# Minibinder variants against the antitoxin Xre

Target, *Yersinia enterocolitica* antitoxin Xre: MRAYHPTPATKTRALWREIGLPASRGTVLVDSIKMGFSVDVIDSIHLWASIPKAEILRATGIPSRSLTRRRTHDGRFTPEESERIARFVRVMDAAVDLFGGDKGKAITWMSTPIKGLGHRSPDSLLETETGALEVCDLIGRLEHGVFS

Starting binder: SSLEEDKRILADMEAIFKRFARRSRRARRDGDEEMLARLEVELVRLAAKSQREYNKMSNPELKKEFKAAFILYVLP

The predicted pose of the binder on its target:
Amino acid sequence: MRAYHPTPATKTRALWREIGLPASRGTVLVDSIKMGFSVDVIDSIHLWASIPKAEILRATGIPSRSLTRRRTHDGRFTPEESERIARFVRVMDAAVDLFGGDKGKAITWMSTPIKGLGHRSPDSLLETETGALEVCDLIGRLEHGVFS
Amino acid sequence: SSLEEDKRILADMEAIFKRFARRSRRARRDGDEEMLARLEVELVRLAAKSQREYNKMSNPELKKEFKAAFILYVLP
Repeated sequence: MRAYHPTPATKTRALWREIGLPASRGTVLVDSIKMGFSVDVIDSIHLWASIPKAEILRATGIPSRSLTRRRTHDGRFTPEESERIARFVRVMDAAVDLFGGDKGKAITWMSTPIKGLGHRSPDSLLETETGALEVCDLIGRLEHGVFS
Repeated sequence: SSLEEDKRILADMEAIFKRFARRSRRARRDGDEEMLARLEVELVRLAAKSQREYNKMSNPELKKEFKAAFILYVLP
């Protein structure tokens, strides 16, 4: 018979750790964004998702010429660019959860036109905070409303 | 229901979901308004059948997989 112990503090979610980010939320993430994410984060997302880097840049609204410029200067995205990347990762992480950890299905869904999004794919809405919120709202409705 | 039965339900229904997705994608690509209207009626019937089949299942991981398949193939 074993005594119940409290659940350990939430560990950094696997996606965030895999791409080299220190946390998925909180002031640690805020500070990382203010410092600027390493440009290597694009390479890490590419390896994790098997999505072309060009598609990651399109979904985050970061021009390819900006990536080139960042690499040749200090190797860091601006805080604004880092916010866009964090937003993309957050939505992707939520999609993976919706599909029970199935990365392949989540990635397919993210590129699929959805009636509830006016026949837009979820990954086409992530350039703005409003679009990302619409995708997150849809994920929540699907998580709680389908076969509940 | 048994684990074996849940696996059979999932396999059978996922095949139906994938067929529905292919027909929907084809109808949209071709602008086939008559087929699109027909598929909307079929969607209502498929959702009802899916709910009934889901309710027969017991295994939580397979139920989650059933739900994921419906979301991916039918709802778009």

All structures and binding outcomes here are computed predictions, not laboratory measurements.

## Around target Phe147 and Lys115

Q: Is a mutant with leucine 43 to aspartate, phenylalanine 66 to methionine, lysine 67 to asparagine and proline 76 to methionine predicted to improve on the starting binder?

A: No, it is a large step backward, and the start remains the current lead. Binder Asp43 gains a salt bridge to target Lys115, but Asn67 loses lysine's hydrogen bonds to the target backbone at Glu143 and Val146. Binder Met76 leaves target Ile114 for Thr108 and Trp109, which binder Leu72 stops touching. Any of these losses could contribute.

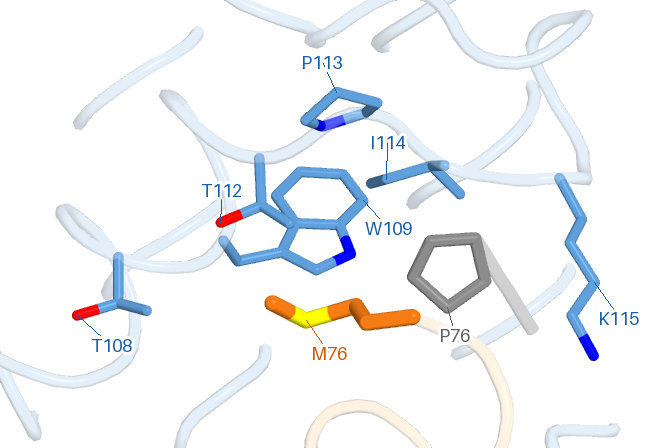
Proline 76 to methionine, old side chain gray and new orange, with target residues including Trp109, Thr112 and Ile114 in blue. Here and below, any dashes link polar atoms that lie close in one sampled model; the discussion ignores those that don't recur across predictions.

Q: How does predicted affinity change with serine 50 to glycine, lysine 64 to glutamine and phenylalanine 66 to leucine?

A: It rises, and this mutant becomes the current lead. Binder Gln64 and Gln51 gain hydrogen bonds to the target backbone at Leu98 and Ser148, respectively. Binder Leu66 still lies against target Phe147, while Gly50 hardly reaches it. Smaller neighbours may accommodate that ring better, but the edits' effects are not separated here.

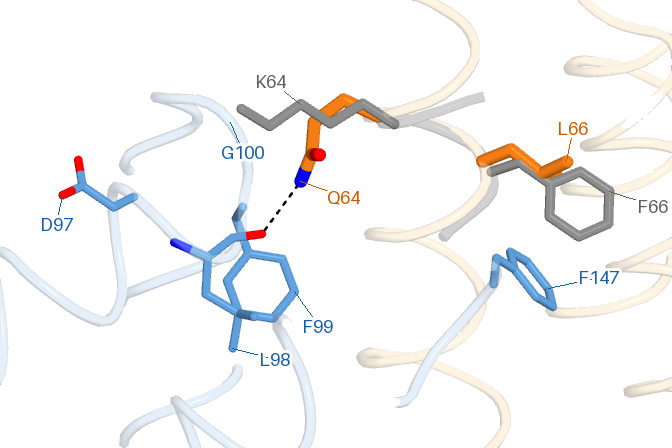
Lysine 64 to glutamine and phenylalanine 66 to leucine, with target Leu98, Gly100 and Phe147.

## The polar rim and beyond

Q: What is the call on returning glutamine 64 to lysine: keep, cut or indifferent?

A: Indifferent; predicted binding is flat, so Gln64 stays. Lysine hydrogen-bonds to the target backbone at Asp97 instead of Leu98 and still touches Gly100. Either side chain seems adequate here, suggesting that glutamine alone does not account for the previous gain.

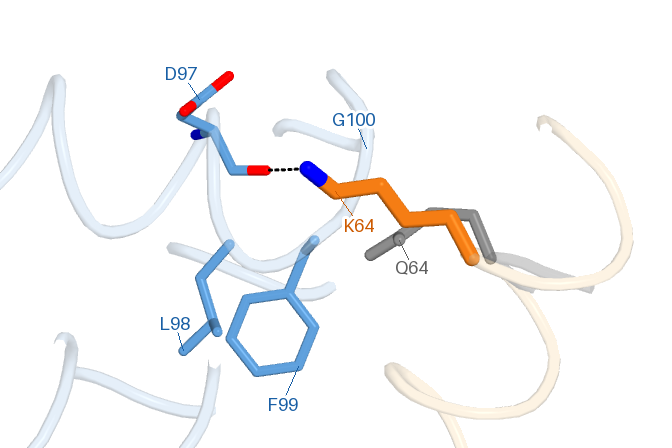
Glutamine 64 to lysine, beside target Asp97, Leu98 and Gly100.

Q: Is leucine 43 to glutamate predicted to beat the current lead?

A: No, they are roughly equal, and Leu43 stays. Where leucine only grazes target Lys115, glutamate forms a salt bridge. However, binder Glu40 loses its own bridge to that lysine, so one charge pair probably just replaces another.

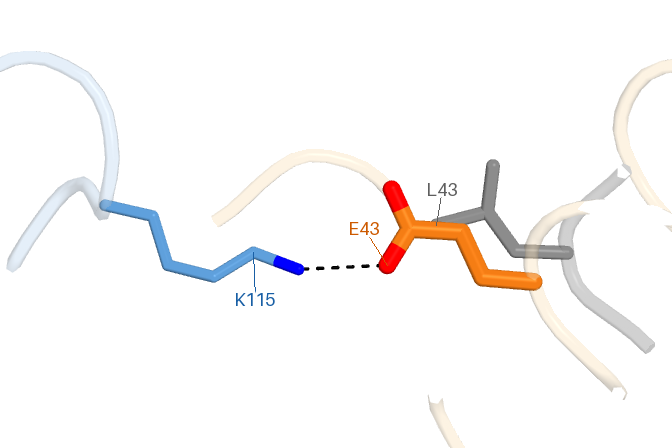
Leucine 43 to glutamate, beside target Lys115.

Q: What does arginine 25 to alanine do to predicted affinity?

A: It holds steady, and the edit is dropped. Neither side chain at this position on the binder's first helix makes lasting contact with the target. A salt bridge appears between binder Glu14 and target Lys105, without evident benefit.

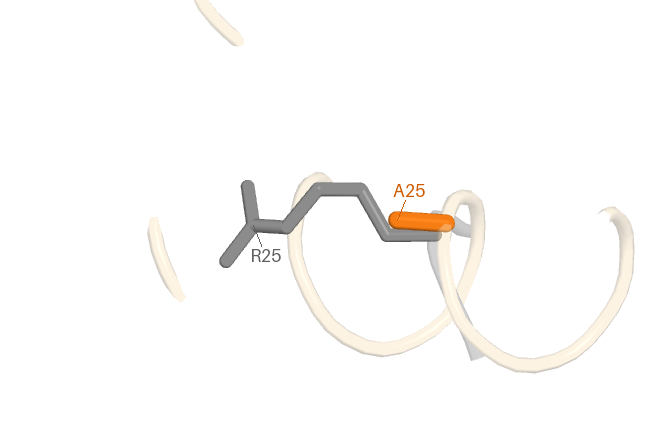
Arginine 25 to alanine, with no target residue near enough to draw.

## The hydrophobic centre

Q: Keep, cut or indifferent: alanine 47 to methionine, glutamine 51 to leucine and leucine 72 to arginine?

A: Cut; predicted binding is far worse. The mutant cannot be placed reliably on the target, so its contacts are unknown. In the current lead, Ala47 and Gln51 face target Phe147, while Leu72 nestles among target Phe99, Lys105, Thr108 and Trp109. Arginine plausibly suits that greasy, positively edged patch poorly, though losing the hydrogen bond from binder Gln51 may also matter.

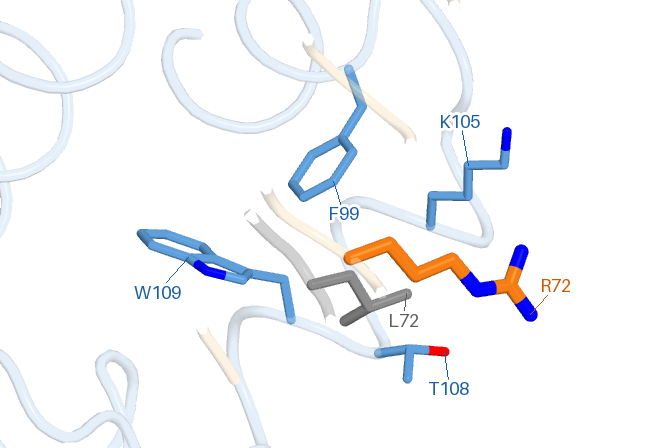
Leucine 72 to arginine, with target Phe99, Lys105, Thr108 and Trp109.

Q: Is phenylalanine 70 to leucine a predicted improvement?

A: Yes, a slight one, and it enters the current lead. On the binder's third helix, phenylalanine touches target Val146 and Phe147, whereas leucine retains only Phe147. Binder Lys67 also meets that ring and binder Glu14 pairs with target Lys105, but binder Gln51 loses its hydrogen bond. These mixed changes do not clearly explain the gain.

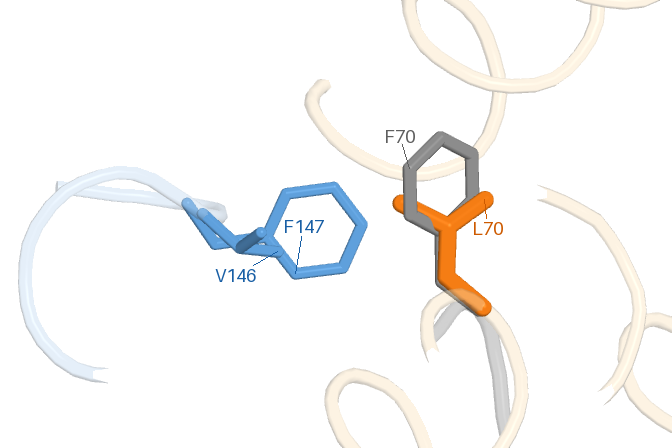
Phenylalanine 70 to leucine, beside target Val146 and Phe147.

## From target Phe99 and Lys105 to the tail

Q: How does predicted affinity respond to valine 44 to alanine, glycine 50 to alanine, glutamine 64 to lysine and alanine 68 to glutamine?

A: It holds steady, and no edit is retained. Binder Ala50 gains packing against target Phe147, while binder Lys64 loses touch with target Leu98 and Gly100, perhaps an even trade. Binder Gln68 rests on target Phe99 as alanine does, and position 44 stays outside the interface.

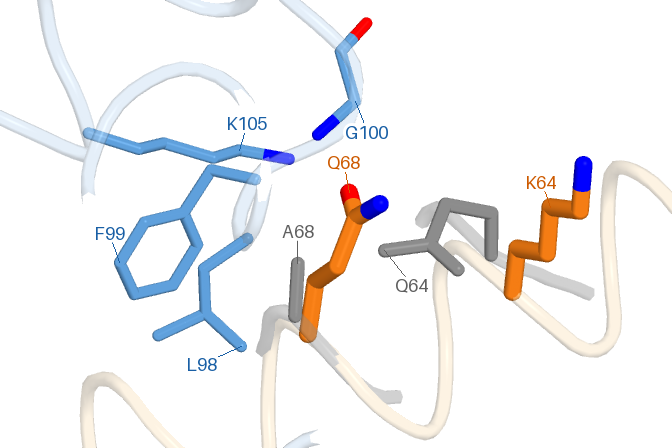
Alanine 68 to glutamine and glutamine 64 to lysine, with target Leu98, Phe99 and Gly100.

Q: What is the call on serine 58 to aspartate, alanine 68 to aspartate, leucine 70 to phenylalanine and proline 76 to glutamine?

A: Indifferent; modelled binding is flat, and the current lead stands. Binder Asp68 takes over from Glu14 as the partner of target Lys105, and binder Phe70 regains target Val146. At the binder's tip, Gln76 loses proline's contact with target Ile114, possibly offsetting any gain. Binder loop position 58 makes no lasting contact either way.

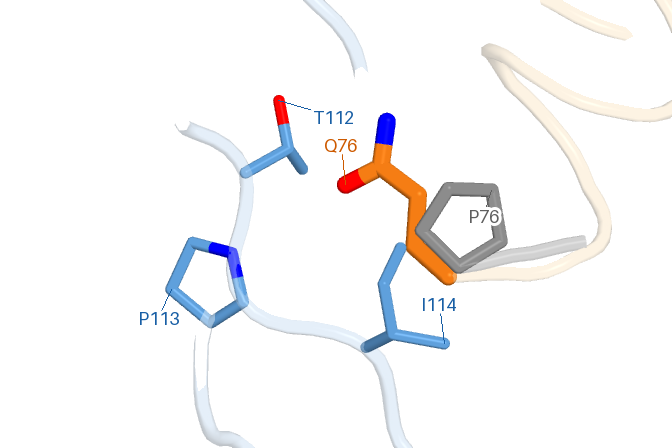
Proline 76 to glutamine, with target Thr112, Pro113 and Ile114.

Q: Are alanine 47 to aspartate, glutamine 51 to isoleucine, tyrosine 54 to glutamine and leucine 70 to proline together expected to improve binding?

A: No, they are a large step backward and are discarded. No dependable bound arrangement emerges. All four original residues border target Phe147, so its hydrophobic cradle probably suffers. Aspartate brings charge near the ring, and proline tends to break helices, but no single edit can be blamed.

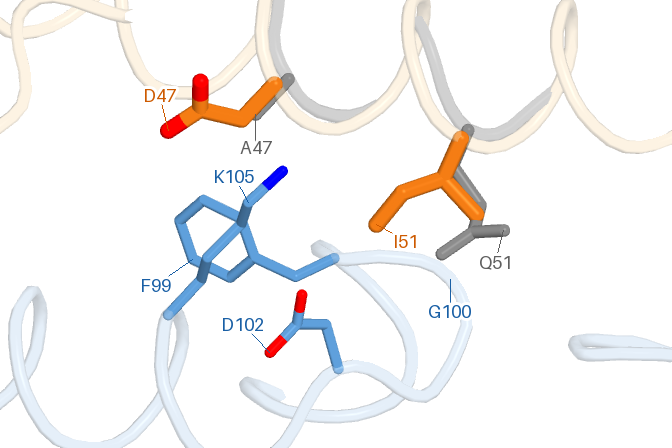
Glutamine 51 to isoleucine and alanine 47 to aspartate, with the old binder overlaid on the new pose near target Phe99, Asp102 and Lys105.

Q: How does predicted affinity change with serine 2 to threonine, alanine 47 to methionine, alanine 68 to aspartate and leucine 70 to phenylalanine?

A: It rises slightly, and all four edits enter the current lead. Binder Met47 reaches target Val146, where alanine only brushes Phe147, and binder Phe70 covers both. Binder Asp68 keeps target Phe99 and adds a salt bridge to Lys105, while binder Thr2 lies off the interface. Since Asp68 and Phe70 also occur in an earlier, neutral mutant, adding Met47 or retaining Pro76 may make the difference.

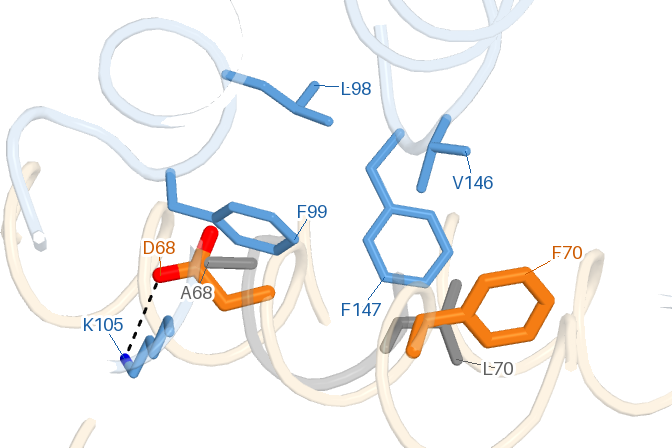
Alanine 68 to aspartate and leucine 70 to phenylalanine, with target Phe99, Lys105, Val146 and Phe147.

Q: Keep, cut or indifferent: methionine 47 to alanine, glutamine 64 to lysine, glutamate 65 to lysine and aspartate 68 to isoleucine?

A: Cut; predicted binding worsens. Binder Ala47 gives up target Val146, and binder Ile68 touches target Phe99 but cannot pair with Lys105. Binder position 65 loses its faint contact with that lysine. Binder Lys64 and Arg28 approach target Lys11 and Lys115, respectively, so repulsion may compound the losses.

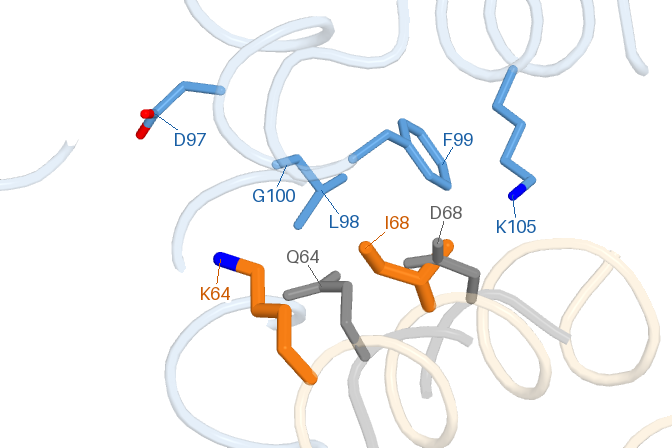
Aspartate 68 to isoleucine and glutamine 64 to lysine, with target Leu98, Phe99 and Lys105.

Q: Is a mutant with threonine 2 to glutamate, asparagine 59 to serine, glutamine 64 to lysine and aspartate 68 to glutamine a predicted improvement?

A: No, it falls far behind the current lead and is dropped. Binder Gln68 hydrogen-bonds to the backbone of target Leu98 but forfeits the Lys105 salt bridge, and binder Lys64 disengages. Binder loop positions 2 and 59 remain out of contact. Lost charge pairing may contribute, but Lys64 and Gln68 also appear together in a neutral mutant, so the size of the drop is unexplained.

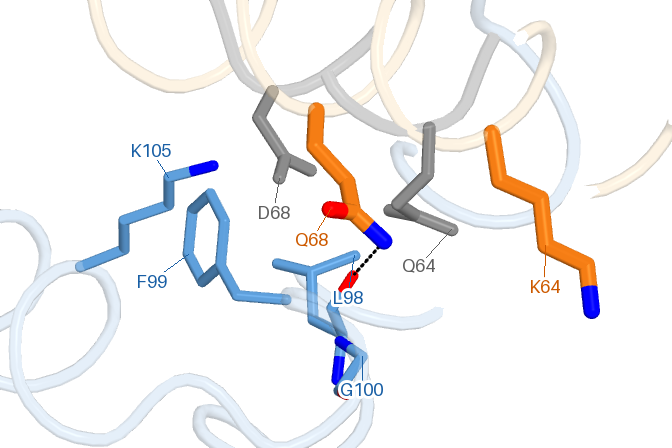
Aspartate 68 to glutamine and glutamine 64 to lysine, with target Leu98, Phe99 and Lys105.

Q: What happens to predicted affinity with methionine 47 to tyrosine, glutamine 51 to aspartate and leucine 75 to glutamate?

A: It falls, and the current lead stands. Binder Tyr47 trades target Val146 for Phe147 and a backbone hydrogen bond at Gly145. The shorter binder Asp51 loses the bond to target Ser148, and binder Glu75 presses against target Leu142, which leucine only skims. Placing acids against hydrophobic surface is a plausible cost.

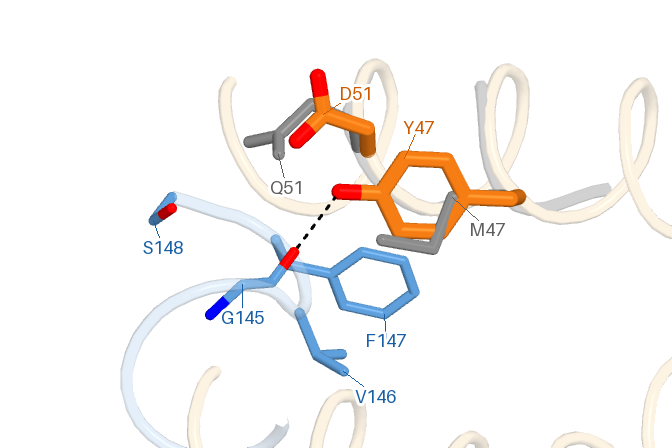
Methionine 47 to tyrosine and glutamine 51 to aspartate, with target Gly145 through Ser148.

## The whole interface

The best design is the mutant that adds Thr2, Met47 and Asp68 and restores Phe70, retaining Gly50, Gln64 and Leu66. It is predicted to bind far better than the start, with a confidently modelled interface.

Its sequence: STLEEDKRILADMEAIFKRFARRSRRARRDGDEEMLARLEVELVRLMAKGQREYNKMSNPELKQELKDAFILYVLP

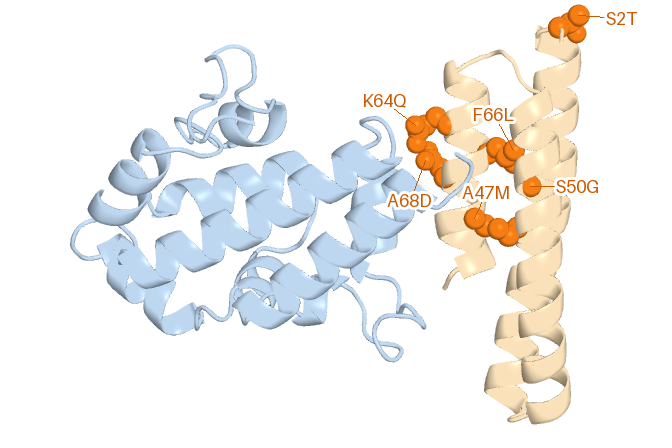
The final complex, target pale blue and binder pale orange, with side chains that differ from the start as orange spheres.

The predictions favor uncharged, largely hydrophobic packing around target Val146 and Phe147, supplied by binder Met47, Gln51, Tyr54, Leu66 and either phenylalanine or leucine at 70. Binder Ile71 and Leu72 cover the patch around target Phe99, and binder Pro76 rests on target Thr112 and Ile114.

At the rim, they favor acids at binder positions 40 and 68, facing target Lys115 and Lys105, and long hydrogen-bond donors at binder positions 51, 64 and 67 that reach the target backbone. The warnings come from combined edits and are therefore tentative: avoid acids against the hydrophobic centre, added positive charge near target Lys105, and proline within the binder's third helix.